Designing a nanobody against a DUF779 protein

The target is a DUF779 domain-containing protein from Betaproteobacteria: MAIQRVVASDAALNLINDLKLRHGELIFHQSGGCCDGSAPMCFAAGEFMLGDADILLGEIGNVPFYMSKSQYEYWKHTQLIIDAIPGNGGMFSLERPSGLRFITRSRLFTDEELSDL

The starting nanobody, numbered sequentially along its chain: QVQLVESGGGLVQAGDSLRLSCAASGRTYSIRIMGWFRQAPGKERERVASISWRGGVTDYADSVKGRFTISRDNAKRTLYLQMNTLKPEDTAVYYCAALANYNKAYWGQGTQVTVSS

Predicted structure:
């Protein structure tokens, strides 16, 4: 019953599985921005170089999901819910040829959930 | 800022080889990933190959695996694409692209590759 800071919709999990078949091991990185304009990006493991300020938020579909420490301060009271919808993915994001893109939806944790973190 | 300048395109015959270069200048230490994209007439722009700027981890589109090799020379801040066994379907404008910190995207102006049968 551990509360997860990041989770994925069924649509996102299906896309993750397809990308694993084509590209092998993956990572996610939530792009910068303080507001609703940030987006999750999906790369082959090692293709996107992590820096000292990047932290592991959790896993979706057994894929590690990273964000910066500064982004974490913005998001730390919310659960990130990664979804996949029609559209063009980010520049180097692996889903781009599929006609789908990953997006970040969010909800506030309840007080009970926050105490369990 | 980052500036990208491609060179090496041209007209070749099927079966020939060609090497593209992309010189990067400006704040290149902020680059996390670089790659080559192409756009053929009547088609969407597609990723051809990408490489982590410092780590050397590569990824390729299925259509070019085994024929194209992406590489970099960090001392010269130059990205390369070695294209072997060229086919008419490789005809496209080829773009150098970079993704830097904070999701900053940079594109070159493109170089034409034409492969005649």

Every structure here is computed, and every effect on binding is a judgment from how a prediction model scores the interface, not a measurement.

1. What happens with I33F, in the nanobody's CDR1? The candidate scores below the starting design. Isoleucine lies against the target's E47 and F92, whereas with phenylalanine the model cannot settle on a pose. The ring may be too large for this spot, and I33 stays.

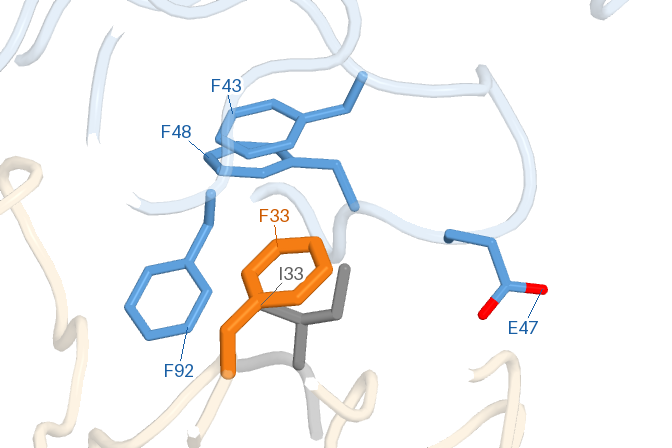
I33F with target residues F43, E47, F48 and F92, showing the old side chain in gray, the new one in orange and the target's residues in blue. These views use one predicted model apiece and draw its polar contacts as dashes; some don't hold up in repeat predictions, and the text doesn't count them.

2. How does S50Y, in CDR2, fare? Predicted binding is reduced. The small serine hydrogen-bonds to the target's E47 and rests on its F92, but the tyrosine version has no reliable pose. Tyrosine keeps a hydroxyl, yet probably needs more room than those neighbours leave.

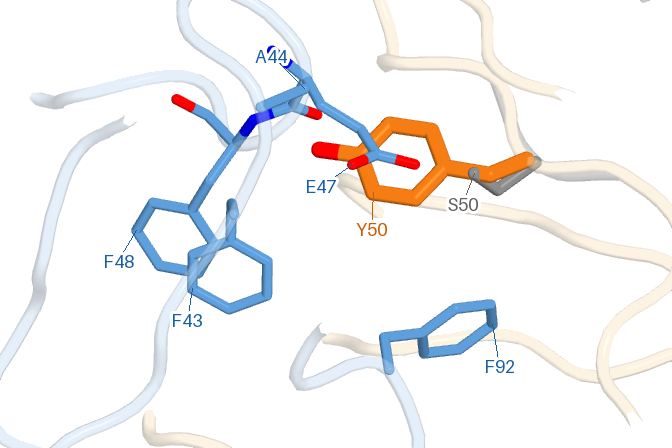
S50Y laid onto the earlier design's pose, with target residues F43, A44, E47, F48 and F92.

3. What does R32S do in CDR1? Predicted binding is essentially unchanged. Serine gives up arginine's salt bridge to the target's D54, but still touches target F48 and hydrogen-bonds to the backbone of target M49. Other contacts come and go, so the salt bridge seems dispensable or readily offset. The starting design stands.

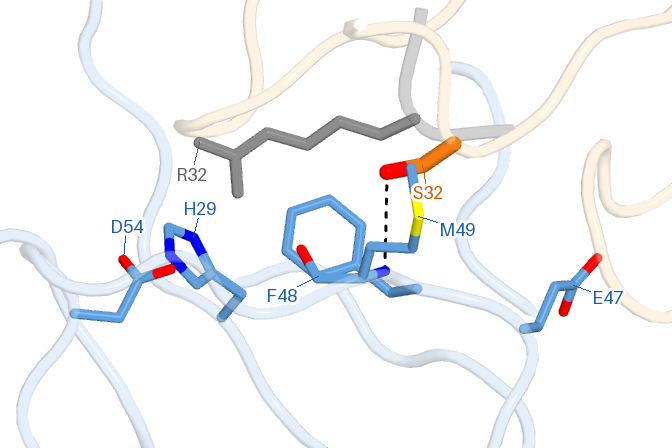
R32S with target residues F48, M49 and D54.

4. And A105I, in CDR3? The modelled interface improves. Alanine reaches only the target's M91, while isoleucine covers both M91 and its loop neighbour F92. The binder's I33 also gains contact with target F43 and F48, and its R45 with target M91. A longer hydrophobic side chain plausibly fills out this nonpolar patch, and the candidate becomes the best design so far.

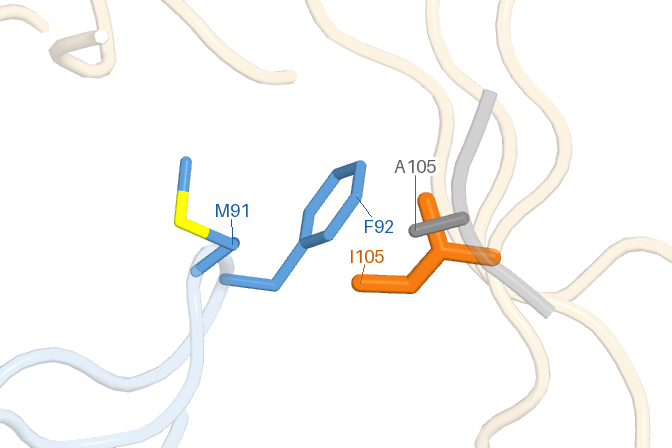
A105I with target residues M91 and F92.

5. What comes of S50N? It scores about level with the best design so far. Asparagine preserves the hydrogen bond to the target's E47 and the contact with its F92, and leans on E47 too, while the binder's I33 loses target F43 and F48. A modest polar side chain apparently fits where tyrosine does not, but with no gain, serine remains.

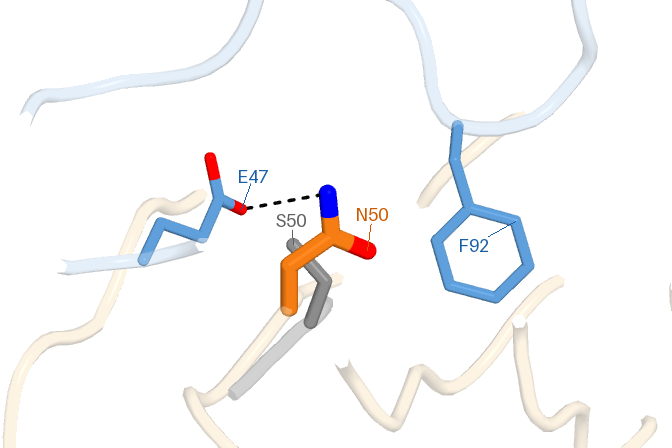
S50N with target residues E47 and F92.

6. How does the interface respond to A97V, in CDR3? It deteriorates sharply in the model. Valine touches the target's F92 just as alanine does, but the binder's I105 loses that ring and its R45 loses target M91. The added methyl groups may hold the target loop away from its other partners. Alanine is kept.

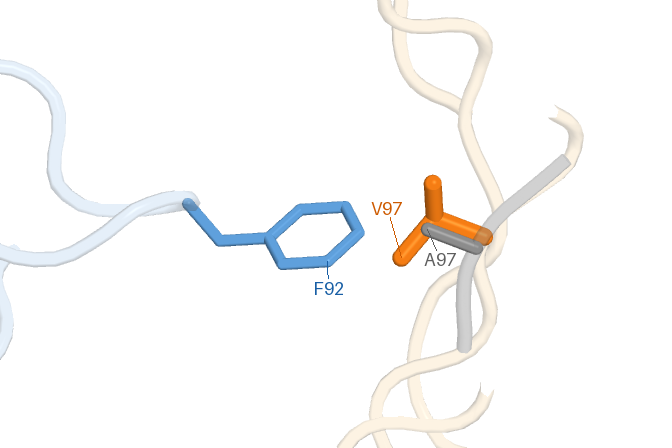
A97V with target residue F92.

7. Where does R32F leave the design? It is expected to be a weaker binder and is set aside. Phenylalanine lies against the target's F48 and M49, but forfeits the hydrogen bond to the M49 backbone and the salt bridge to target D54. The binder's I33 and L99 also lose target F48. Since serine does without the salt bridge, the missing hydrogen bond or disturbed packing is the likelier cause.

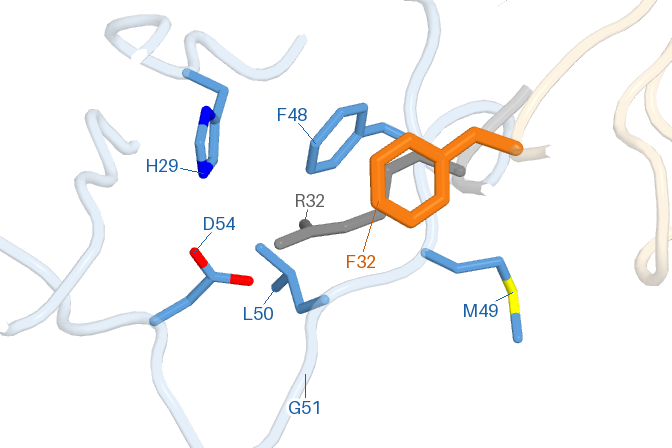
R32F with target residues F48, M49 and D54.

8. What about G35I, in CDR1? This candidate scores far below the best design so far. Glycine only grazes the target's F92, and with isoleucine there is no trustworthy pose. The absence of a side chain may be what leaves room for the target's ring, so glycine stays.

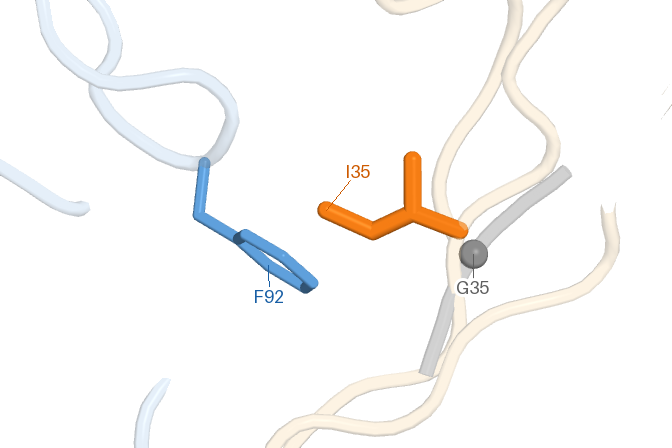
G35I with target residue F92.

9. What is the effect of Y102H, in CDR3? Predicted binding holds steady, and the edit is not adopted. Tyrosine brushes the target's S31, G37 and S70, and histidine is just as loosely placed by target S31, G32 and G37. Neither ring appears to contribute much.

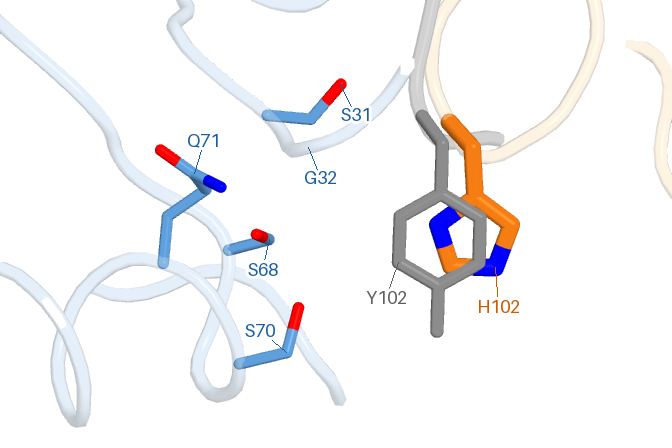
Y102H with target residues S31, G32 and S70.

10. How does I105F compare? It is inferior by the score. Phenylalanine still covers the target's M91 and F92, but the binder's I33 and L99 lose target F48, with L99 picking up target M41 and the binder's W53 reaching target M49. The rigid ring may shift the fit, suggesting a limit to useful bulk here. Isoleucine remains.

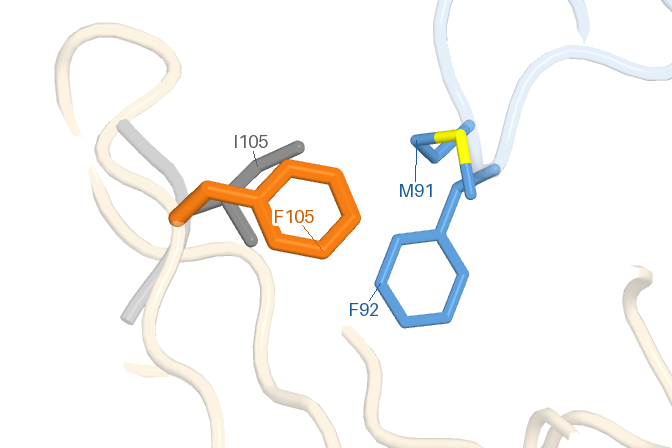
I105F with target residues M91 and F92.

11. What follows from G35L in CDR1 together with S52A in CDR2? Predicted binding is reduced, and both are dropped. Leucine presses on the target's F92, which glycine hardly reaches, and alanine sits against target E47 as serine does. The binder's W107 gains target F92, but its I33 and S50 lose it and its I105 loses target M91. Crowding by leucine would agree with G35I, although the paired edits cannot be separated.

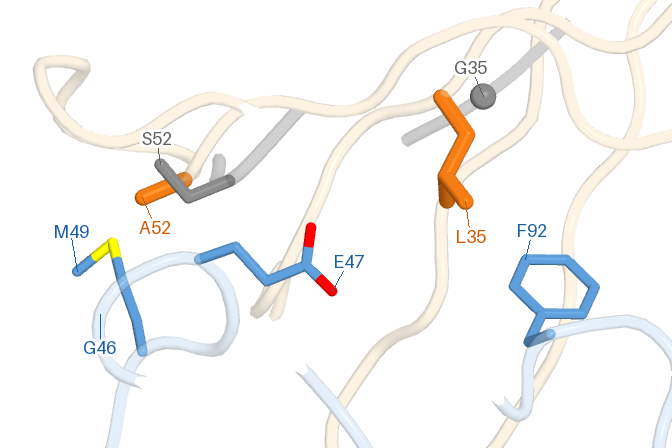
G35L and S52A with target residues E47, M49 and F92.

12. What does S52D bring? The candidate is expected to be a much weaker binder. Aspartate, like serine, lies against the target's E47, and the binder's S50 loses target F92. Two neighbouring carboxylates repel, which is a likely explanation. Serine is retained.

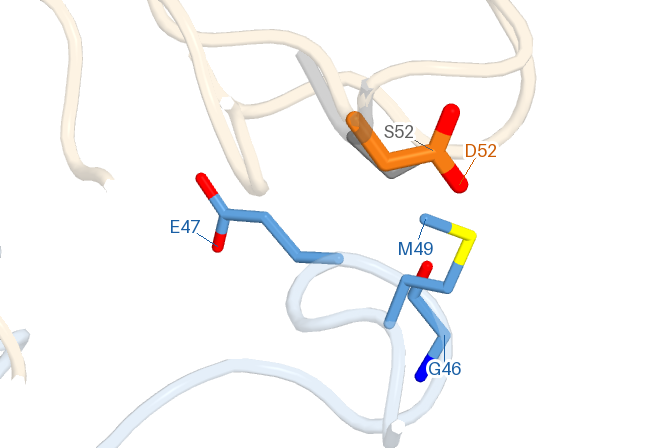
S52D with target residues G46, E47 and M49.

13. How does Y102S turn out? The score hardly moves. Serine keeps only a glancing touch on the target's S31, in place of tyrosine's faint contacts with target S31, G37 and S70. The ring seems unnecessary, but removing it earns nothing, so the edit is not kept.

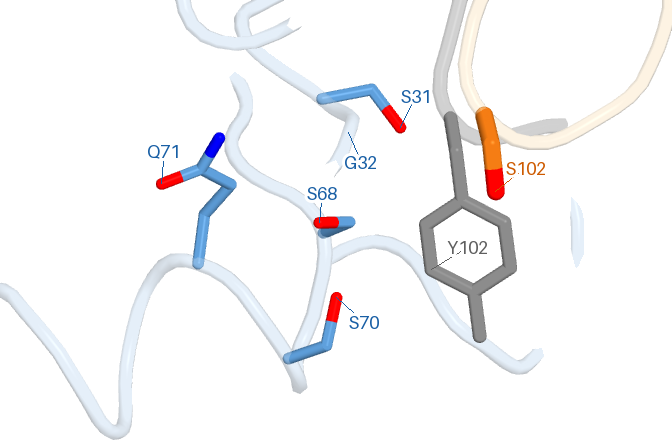
Y102S with target residues S31, G32 and S70.

14. What do V57Y and D59Y do together in CDR2? The candidate is superior by the score, and both edits carry forward. Y57 extends valine's contacts with the target's G46 and E47 to target A44. Y59 trades aspartate's hydrogen bond with target H23 for packing on target L94, and the binder's R47 gains target F92. Broader coverage may help, as may removing an acid from the vicinity of target E47, but neither edit can be credited alone.

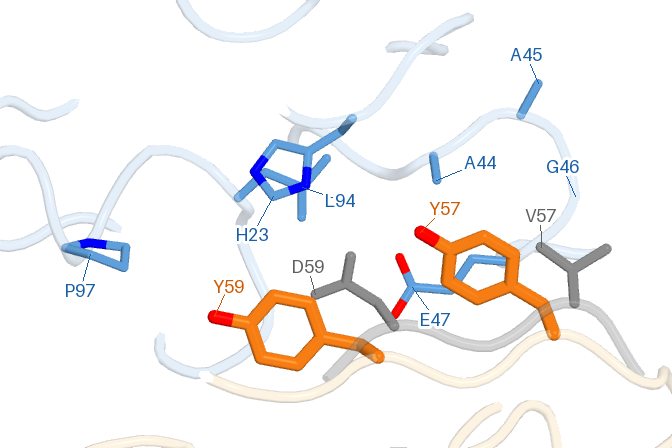
V57Y and D59Y with target residues H23, A44, G46, E47 and L94.

15. And A100D, in CDR3? Predicted binding is improved, making this the best design so far. Alanine has no consistent contact with the target, and aspartate only skims target F48. The binder's R32 gains packing on target M49, while its Y57 loses target G46. These small shifts do not explain the result.

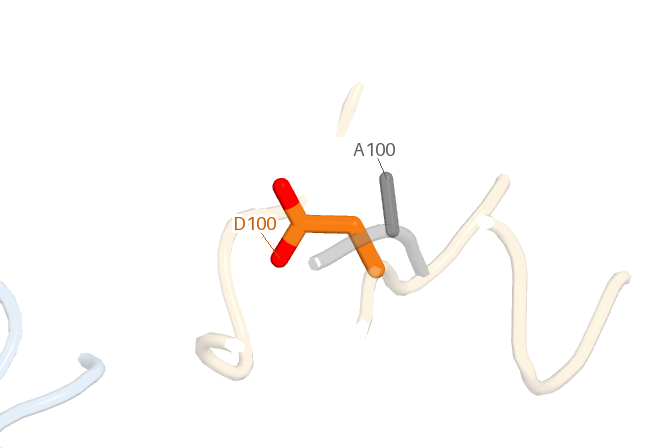
A100D, with no target residue close enough to be drawn.

16. What happens with Y102D? The candidate scores above the best design so far and replaces it. In the preceding design, tyrosine rests on the target's S31, with a backbone hydrogen bond. Aspartate hydrogen-bonds to target S31 and to the backbone of target G32 and G33, nestles against G32, and pairs its own backbone with that of G33. Glycine-rich loops expose backbone NH groups that suit a carboxylate, which may be why aspartate helps where histidine and serine, in an earlier design, make no difference.

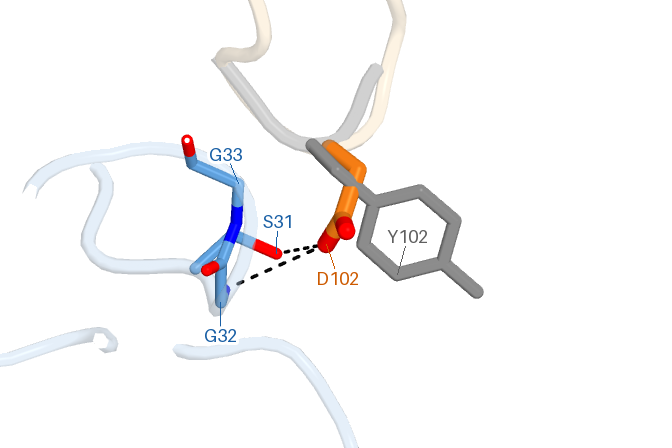
Y102D with target residues S31, G32 and G33.

17. How do S52D and Y59L fare together in CDR2? The modelled interface deteriorates greatly, and neither is kept. Aspartate again takes serine's place against the target's E47. Leucine also settles on that glutamate, whereas Y59 by now only brushes target H23, L94 and P97. The binder's Y57 regains target G46, and its R32 loses packing on target M49. S52D causes a large drop by itself, so it could account for this one, leaving leucine's effect unknown.

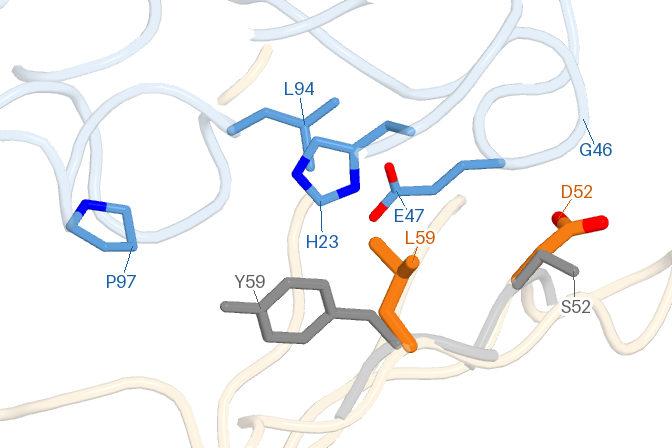
S52D and Y59L with target residues H23, E47, L94 and P97.

The best design overall is candidate 16, which carries V57Y, D59Y, A100D, Y102D and A105I. It scores far above the start and has a confidently predicted interface: QVQLVESGGGLVQAGDSLRLSCAASGRTYSIRIMGWFRQAPGKERERVASISWRGGYTYYADSVKGRFTISRDNAKRTLYLQMNTLKPEDTAVYYCAALDNDNKIYWGQGTQVTVSS

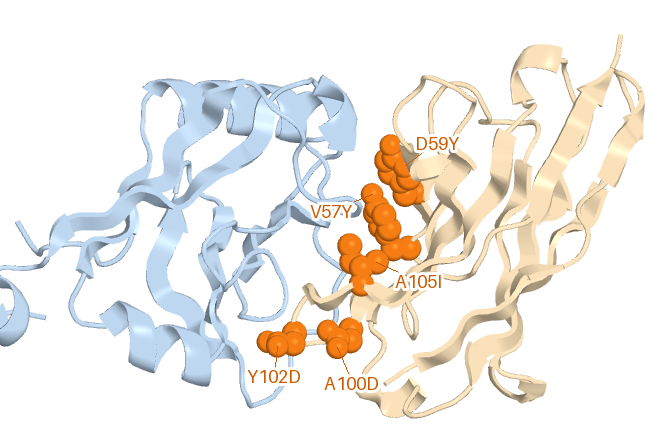
The whole final complex, with the target in pale blue, the binder in pale orange and the side chains that differ from the start as orange spheres.

What, then, does this target want? The predictions favor a close hydrophobic fit around its M91 and F92, supplied by the binder's I33, F37, A97, L99, I105 and W107, with L99 also reaching target F43 and F48. Size matters: isoleucine is preferred to both alanine and phenylalanine at binder position 105, while G35 and A97 are best left small. Aromatic rings at binder positions 32, 33 and 50 are disfavored.

Around the target's E47, the modelled complex keeps a salt bridge from the binder's R47, and the predictions favor a small, uncharged residue at binder position 52 and serine or asparagine at 50. Tyrosines at binder positions 57 and 59 are favored as a pair. Aspartate is preferred at binder position 102, facing the target's S31 to G33 loop, and for unclear reasons at 100. The things to avoid, by these predictions, are an acid pressed against the target's E47 and extra bulk that crowds its F92.